The target is a C-type lectin domain-containing protein from the PVC group of bacteria, and the sequence shown may be one domain of it. C-type lectin domains are a widespread fold best known for binding carbohydrates.

Target sequence: MGRMLTRMIHTPPPLLVIAALLNISCAAGPATRPTTAQMARPADAVLFNGHYYKVFADEAVSWHEAKRRCEAMGGYLACIESAEEQKFIAKLIKGRYLFLGATDEKKEGEWRWVNGAAFKFTAWYEDQPNNYGGEEHYLATYDGGLWVDVAVEGEDFWMPTGFLCEWDK

The site is rich in aromatic side chains. Target residues Y97, Y125, Y132, F157 and W158 sit in loops, while Y142 lies on a strand beside D143, V148 and V150. Polar and charged loop residues, among them K94, R96, Q128, N130 and E155, surround them. Such a surface offers broad nonpolar patches, with hydrogen-bonding groups and charges at hand.

The binder is a 68-residue minibinder.

Starting design: DQEEKNNKGLLLKGQIMFKTALQLGKTAEEIEDLYQKFLKRVEADPSVDSEKVKEKGKELYKEYMAKL

This is the structural model for those sequences.
Amino acid sequence: MGRMLTRMIHTPPPLLVIAALLNISCAAGPATRPTTAQMARPADAVLFNGHYYKVFADEAVSWHEAKRRCEAMGGYLACIESAEEQKFIAKLIKGRYLFLGATDEKKEGEWRWVNGAAFKFTAWYEDQPNNYGGEEHYLATYDGGLWVDVAVEGEDFWMPTGFLCEWDK
Amino acid sequence: DQEEKNNKGLLLKGQIMFKTALQLGKTAEEIEDLYQKFLKRVEADPSVDSEKVKEKGKELYKEYMAKL
Repeated sequence: MGRMLTRMIHTPPPLLVIAALLNISCAAGPATRPTTAQMARPADAVLFNGHYYKVFADEAVSWHEAKRRCEAMGGYLACIESAEEQKFIAKLIKGRYLFLGATDEKKEGEWRWVNGAAFKFTAWYEDQPNNYGGEEHYLATYDGGLWVDVAVEGEDFWMPTGFLCEWDK
Repeated sequence: DQEEKNNKGLLLKGQIMFKTALQLGKTAEEIEDLYQKFLKRVEADPSVDSEKVKEKGKELYKEYMAKL
């Protein structure tokens, strides 16, 4: 008879029942996050077909850090879902070597966009991806706008020099 | 034919490396250091024709050094 009543009673200070006392919910750890002062989309992001885009190439960072930075601004690493978007991105990146918003880290060979879109449109460079070694890989693009895969253990001289963020609004 | 795909893939990464170094304003000394790292990476990769990739990599290096 493991009923909700038993649990509720054993956790009353909890928060569940009485609100008056819970500024920061006593949970020190969680309380450190409520300041969700998320950075806004940069004002110089470029509008294309209802979405906004910006290249960040001031500092080379890992794919996961790039993903986190886009998300901190309310966006995501760019997901290229059509030939029209690919053509626009190819011009926007100006030949820079940049991370995009896809990875096969959950299952080698199965690429997924971070925004959840179907991974159907592709623009791989010839003979790419080359997923050797069973290592996790991340999507990048460069001068031709075509795609290459980048291993998680990037030797620093192979790493993309930046990343591209996208915003829905 | 898999070996040739691997050769092309590694040479593409070398090309990206050199082009990126020029875009970032790296010095000739820095680009030569990158070239030596590339050569080491090629020799460590059993899936490629090391001599062929090194030969073509040298051509890439010379091409990009001439752009300085």

Two of its helices meet the target. On helix 1, N6, L10, L12, K13, I16, M17, K19 and Q23 make contact; on helix 2, L34, K37, F38 and R41 do so, mainly against target F157 and W158. No assay stands behind what follows: the structures and the effects on binding are all computed by models. Each candidate carries one substitution and is compared with the current lead, which at the outset is the starting design.

The first candidate is T20R, on helix 1. In the current lead, binder T20 makes only marginal contact with target Y97 and T161. What T20R does, basically, is reduce predicted binding, so the current lead stays. The new arginine hydrogen-bonds through its side chain to the backbone of target D156 and rests against T161, and K13 forms a salt bridge with E136. In exchange, L10 and F38 lose their contact with W158, and Q23 loses its hydrogen bond to the backbone of G95. A plausible reading is that the long, charged side chain gains less than its neighbours give up.

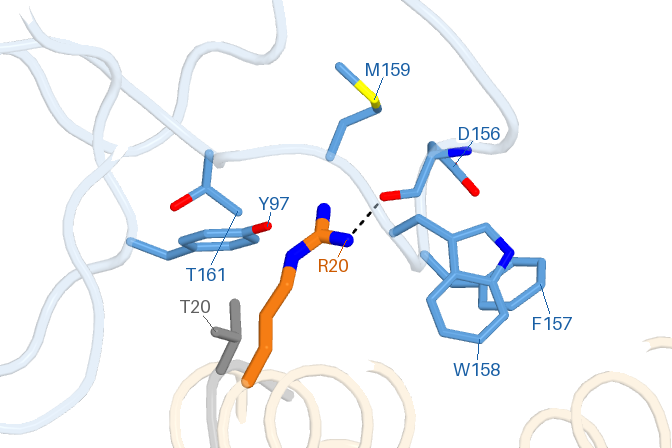
Close-up of T20R, with the old side chain in gray, the new one in orange and target residues Y97, D156, F157, W158, M159 and T161 in blue. Dashes in these pictures mark polar contacts in a single prediction; the description keeps to bonds found in a majority of the models.

The next candidate is I16Y, in the middle of helix 1. Binder I16 packs against target Y97 and Y142, one nonpolar side chain serving two aromatic rings. The I16Y substitution reduces predicted affinity for the target, and the current lead is kept. The tyrosine still touches Y142 and reaches V148 and W158, but it no longer contacts Y97. K13 gains a salt bridge with E136, while K19 loses its packing against D143. The lost contact with Y97 may be what costs the design, since the new contacts evidently do not make up for it.

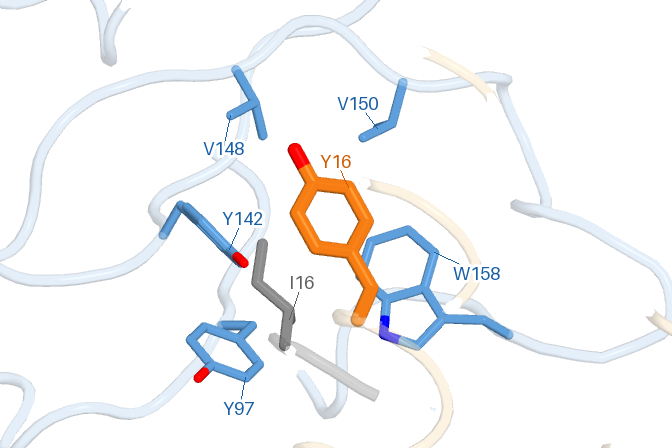
Close-up of I16Y, with target residues Y97, Y142, V148, V150 and W158 drawn.

N6E places a negative charge near the start of helix 1. Binder N6 packs against target Y132. The N6E variant, modelled in complex with the target, is seemingly no different as a binder, and it does not replace the current lead. The glutamate makes only fleeting contact with N130 and Y132. The asparagine's contact was probably worth little, as weakening it changes the prediction hardly at all.

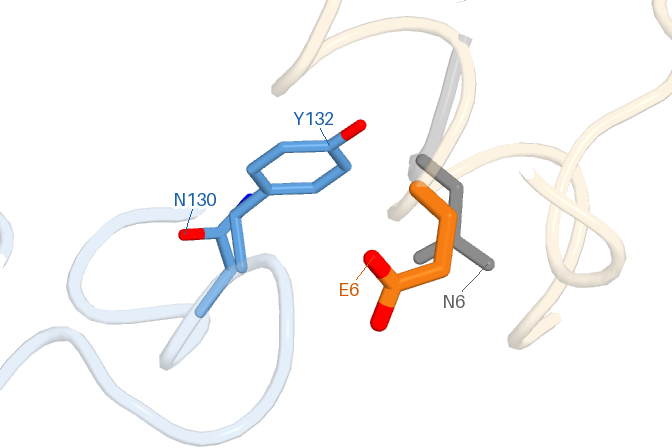
Close-up of N6E, with target residues N130 and Y132 drawn.

L12Y changes a nonpolar residue on helix 1 to an aromatic one that carries a hydroxyl group. Binder L12 packs against two target tyrosines, Y125 and Y142. What L12Y does, basically, is reduce predicted binding, and by a large margin; the current lead stands. The model does not settle on a trustworthy placement for this variant, so no new contacts can be described. The added polar group may suit this nonpolar contact poorly, but with no reliable pose that remains a guess.

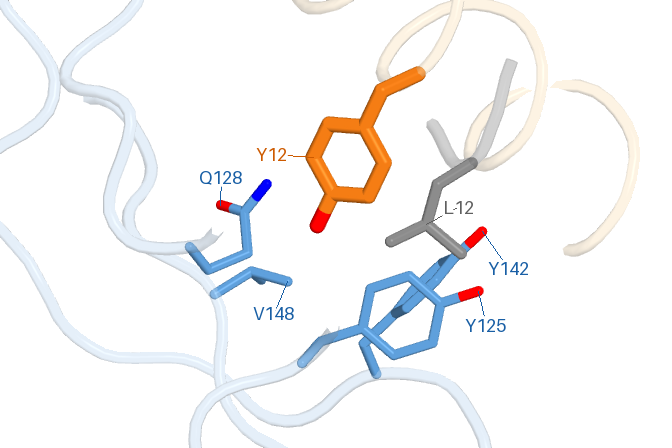
Close-up of L12Y, with target residues Y125, Q128, Y142 and V148 drawn.

K37Y moves to helix 2, where binder K37 lies against target F157. The substitution exchanges a positively charged, flexible side chain for an aromatic one. The K37Y substitution reduces predicted affinity for the target, so the current lead is unchanged. The tyrosine still packs against F157, and the only other recorded difference is that K19, on the other helix, loses its packing against D143. These contacts do not really explain the decline. They do show that keeping a contact with the same target residue is no guarantee of keeping the predicted affinity.

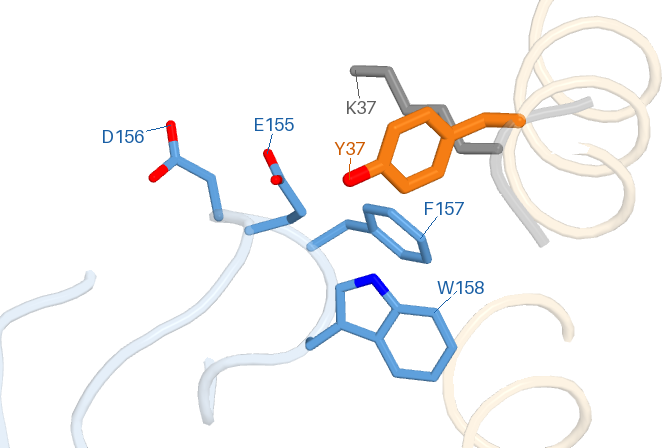
Close-up of K37Y, with target residues E155, D156, F157 and W158 drawn.

N6W returns to position 6, this time with a large aromatic side chain in place of the asparagine that packs against target Y132. The N6W variant, modelled in complex with the target, is seemingly no different as a binder, and the current lead remains in place. The tryptophan only grazes N130 and loses Y132 altogether, while K13 gains a salt bridge with E136. Size alone evidently does not secure a contact here, and this position appears to have little influence, whether it holds a polar, charged or aromatic residue.

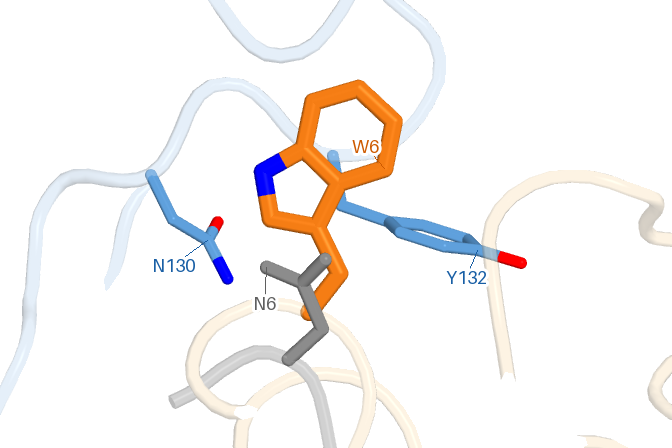
Close-up of N6W, with target residues N130 and Y132 drawn.

M17I exchanges one nonpolar side chain for another on helix 1. Binder M17 packs against target F157. What M17I does, basically, is leave predicted binding as it was, and the current lead is retained. The isoleucine keeps F157 and adds contact with W158. Both side chains are nonpolar and of similar bulk, which probably explains why the aromatic surface accepts either one.

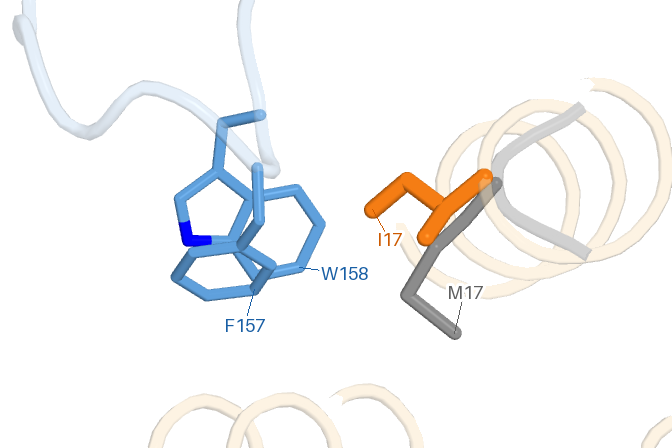
Close-up of M17I, with target residues F157 and W158 drawn.

L12F revisits position 12, where binder L12 touches target Y125 and Y142. Phenylalanine is larger than leucine and aromatic, but unlike tyrosine it has no hydroxyl group. The L12F substitution enhances predicted affinity for the target, and the L12F design becomes the current lead. F12 keeps both tyrosines and extends to Q128 and V148. The likely gain is a wider nonpolar contact, made without bringing in a polar group.

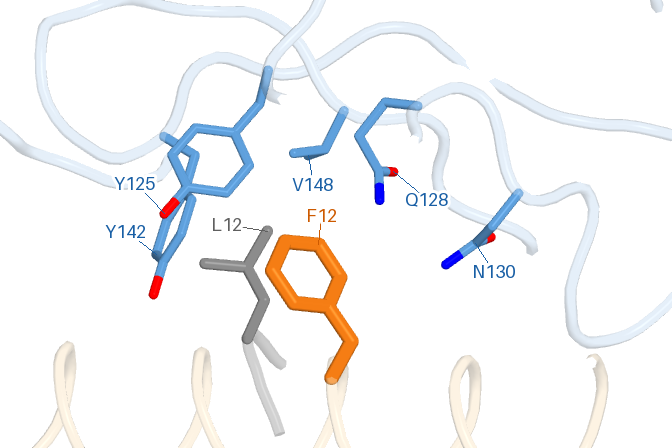
Close-up of L12F, with target residues Y125, Q128, N130, Y142 and V148 drawn.

I16L is tested on this new lead. Binder I16 still packs against target Y97 and Y142, and leucine has the same number of carbons arranged in a different shape. The I16L variant, modelled in complex with the target, is seemingly a weaker binder, so the current lead is kept. L16 holds Y142 and gains W158, including a hydrogen bond from its own backbone, but it loses Y97. Nearby, K19 gains a hydrogen bond to Y142 and T20 packs against W158, while Q15 loses its hydrogen bond to Y142 and K19 its packing against D143. As with I16Y, contact with Y97 disappears and the prediction worsens, which suggests that the shape of isoleucine matters here.

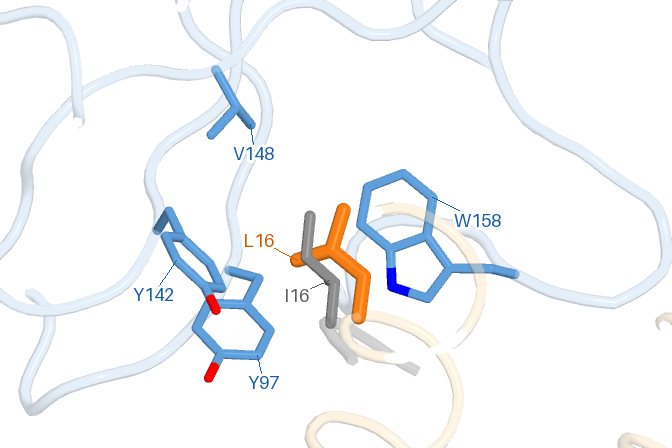
Close-up of I16L, with target residues Y97, Y142, V148 and W158 drawn.

F12W enlarges the aromatic side chain at position 12. In the current lead, binder F12 packs against target Y125, Q128, Y142 and V148. What F12W does, basically, is reduce predicted binding, again by a large margin, and the current lead stays. The tryptophan touches only Y125 and Y142. K13 also loses its packing against Y132, and K19 its packing against D143. The bulkier ring system is probably too large to be accommodated as phenylalanine is, so more aromatic surface ends up making fewer contacts.

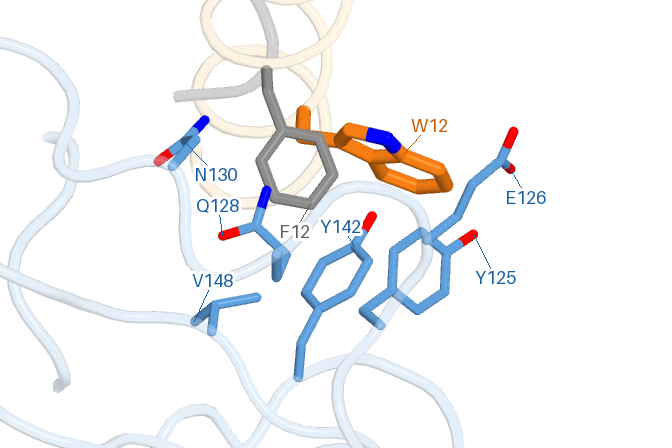
Close-up of F12W, with target residues Y125, E126, Q128, N130, Y142 and V148 drawn.

G9A adds a single methyl group on helix 1. Binder G9, which has no side chain beyond hydrogen, makes only slight contact with target N130 and Y132. The G9A substitution enhances predicted affinity for the target, and the current lead now carries L12F and G9A. A9 packs against both N130 and Y132, although K13 gives up its own packing against Y132. The methyl group likely helps by supplying a small nonpolar surface where there was none.

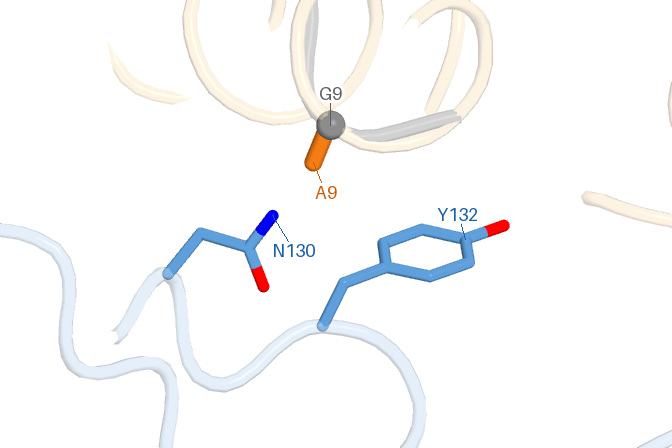
Close-up of G9A, with the old binder laid onto the new pose and target residues N130 and Y132 drawn.

Q2K puts a positive charge near the binder's N-terminus. Binder Q2 has no lasting contact with the target. The Q2K variant, modelled in complex with the target, is seemingly no different as a binder, and the current lead is unchanged. K2 finds no lasting contact either. A residue that does not meet the target in either form would be expected to have little effect on binding.

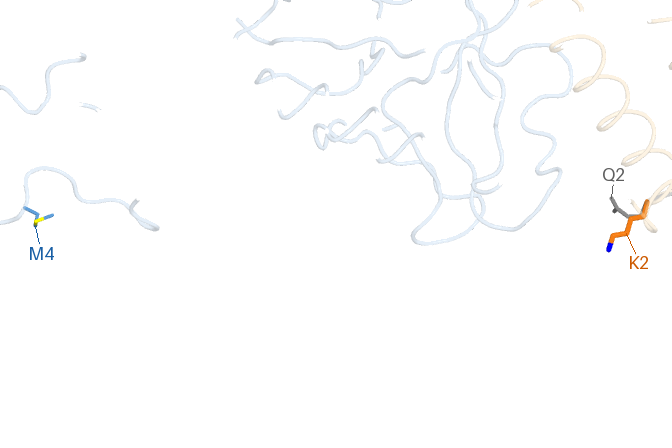
Close-up of Q2K, with target residue M4 drawn.

L34W enlarges a nonpolar residue on helix 2. Binder L34 packs against target F157. What L34W does, basically, is reduce predicted binding, with a large drop, and the current lead is retained. The tryptophan keeps F157 and adds D156, but the whole binder shifts in its pose. D45 gains packing against Y132, whereas A9 loses its contact with Y132, M17 loses W158 and R41 loses its hydrogen bond to Y132. The extra bulk probably pushes the helix out of place, so that a local gain is paid for across the interface.

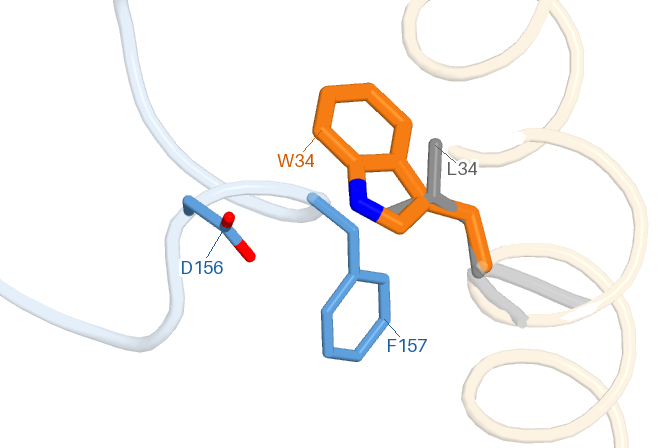
Close-up of L34W, with target residues D156 and F157 drawn.

A9L asks whether a larger nonpolar side chain suits position 9. In the current lead, binder A9 packs against target N130 and Y132. The A9L substitution reduces predicted affinity for the target, and does so strongly; the current lead stays. L9 keeps N130 but loses Y132. K13 gains a hydrogen bond to the backbone of D149 and R41 packs against F157, yet F12 loses Q128, Q15 loses its hydrogen bond to Y142 and M17 loses W158. The space here is probably too tight for leucine, whose bulk seems to disturb neighbouring contacts.

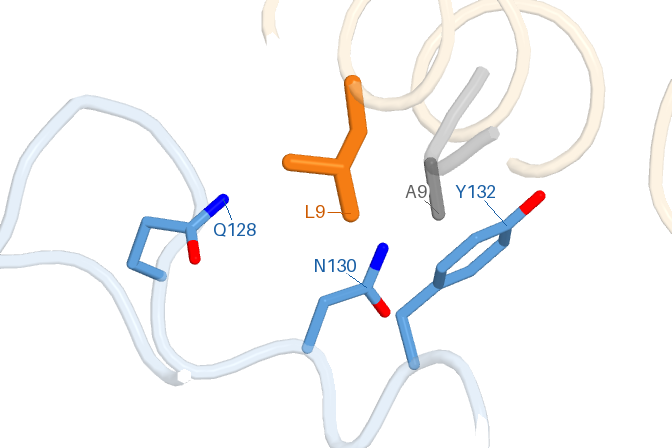
Close-up of A9L, with target residues Q128, N130 and Y132 drawn.

L10V trims a nonpolar side chain on helix 1. Binder L10 packs against target Y132 and W158. The L10V variant, modelled in complex with the target, is seemingly no different as a binder, and it does not displace the current lead. V10 touches the same two aromatic residues. The slightly smaller side chain is still nonpolar, which is probably enough for this contact.

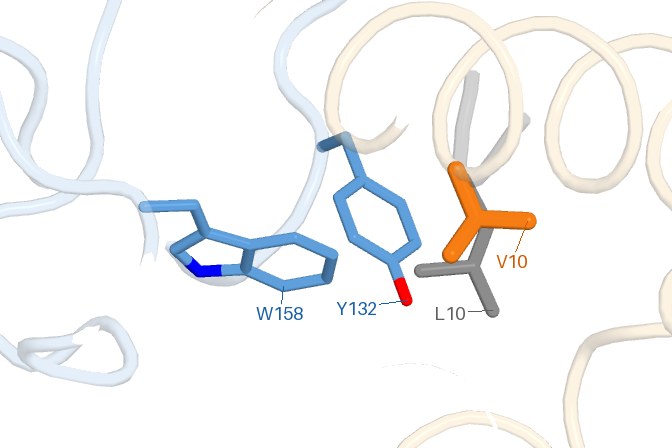
Close-up of L10V, with target residues Y132 and W158 drawn.

K19Y replaces a charged residue with an aromatic one that can also hydrogen-bond. Binder K19 packs against target Y142 and forms a salt bridge with D143. What K19Y does, basically, is boost predicted binding, and the current lead now carries L12F, G9A and K19Y. The salt bridge is gone, but Y19 packs against G95, Y142 and D143 and hydrogen-bonds through its side chain to the backbone of G95. I16 also gains V148, K13 regains Y132, and Q23 adds a hydrogen bond to the backbone of K94. Tyrosine probably suits this spot because it combines an aromatic face with a polar group.

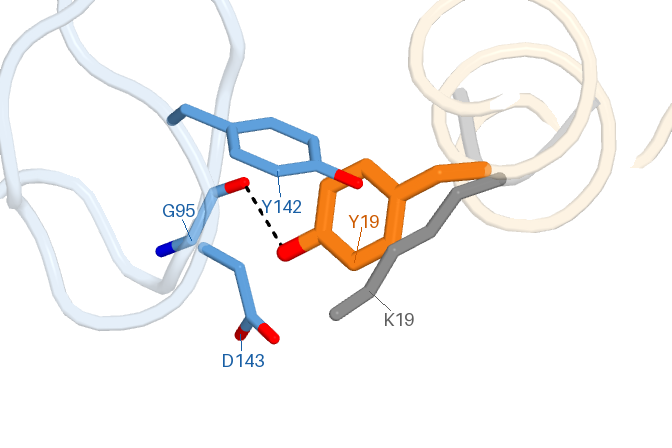
Close-up of K19Y, with target residues G95, Y142 and D143 drawn.

T20R is tried once more, now on a lead with three substitutions. Binder T20 still makes only marginal contact with target Y97 and T161. The T20R substitution is neutral with respect to predicted affinity for the target, so the current lead is not replaced. R20 packs against Y97, F157, W158 and T161 and hydrogen-bonds through its side chain to the backbone of D156 and M159. I16 gains W158, L24 gains T161 and R41 gains E155, while I16 loses V148, M17 loses W158 and Q23 loses its hydrogen bond to the backbone of K94. Gains and losses may roughly cancel, and the arginine's many contacts bring no predicted advantage.

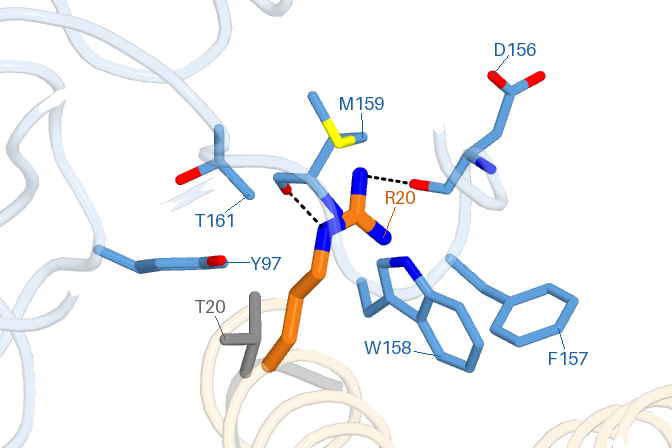
Close-up of T20R on the later lead, with target residues Y97, D156, F157, W158, M159 and T161 drawn.

The overall best design is therefore the starting design with G9A, L12F and K19Y. Its predicted affinity is far better than that of the start, and its modelled interface is placed with confidence.

Final design: DQEEKNNKALLFKGQIMFYTALQLGKTAEEIEDLYQKFLKRVEADPSVDSEKVKEKGKELYKEYMAKL

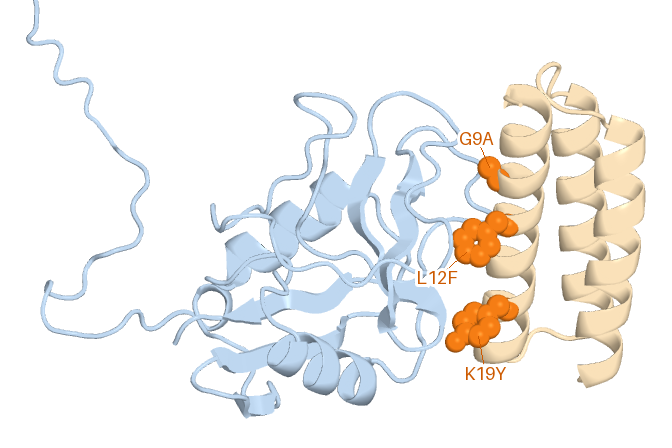
The whole final complex, with the target in pale blue, the binder in pale orange and the side chains that differ from the start as orange spheres.

What this target wants, as far as the predictions show, is a closely fitted nonpolar helix face with polar groups at its edge. Helix 1 carries most of the interface. Position 12 favors phenylalanine, set among target Y125, Q128, Y142 and V148; leucine is predicted to be weaker, and tyrosine and tryptophan are each strongly disfavored in the designs where they were tried. Position 9 favors alanine, which is small enough to sit against N130 and Y132, over both glycine and leucine. Position 16 favors isoleucine, which touches Y97 and Y142, over tyrosine and leucine. Position 19 favors tyrosine over lysine, pairing aromatic contact with a hydrogen bond to the backbone of G95.

On helix 2, position 34 favors leucine over tryptophan against F157, and position 37 favors lysine over tyrosine, for reasons the contacts leave unclear. Positions 10 and 17 need a nonpolar side chain at most, since valine and isoleucine serve there about as well as the originals. Positions 2 and 6 appear tolerant. Arginine at position 20 is unfavorable in the starting design and neutral in the later one, so its effect depends on its surroundings.

K13, Q15, Q23, F38, R41 and D45 also touch the target in the final model, but none was varied, so their importance is untested. The main thing to avoid is bulk added for its own sake: at positions 9, 12 and 34, the larger side chains gave the steepest predicted losses. New contacts are also a poor guide when counted alone, because a substitution can gain several while its neighbours lose theirs.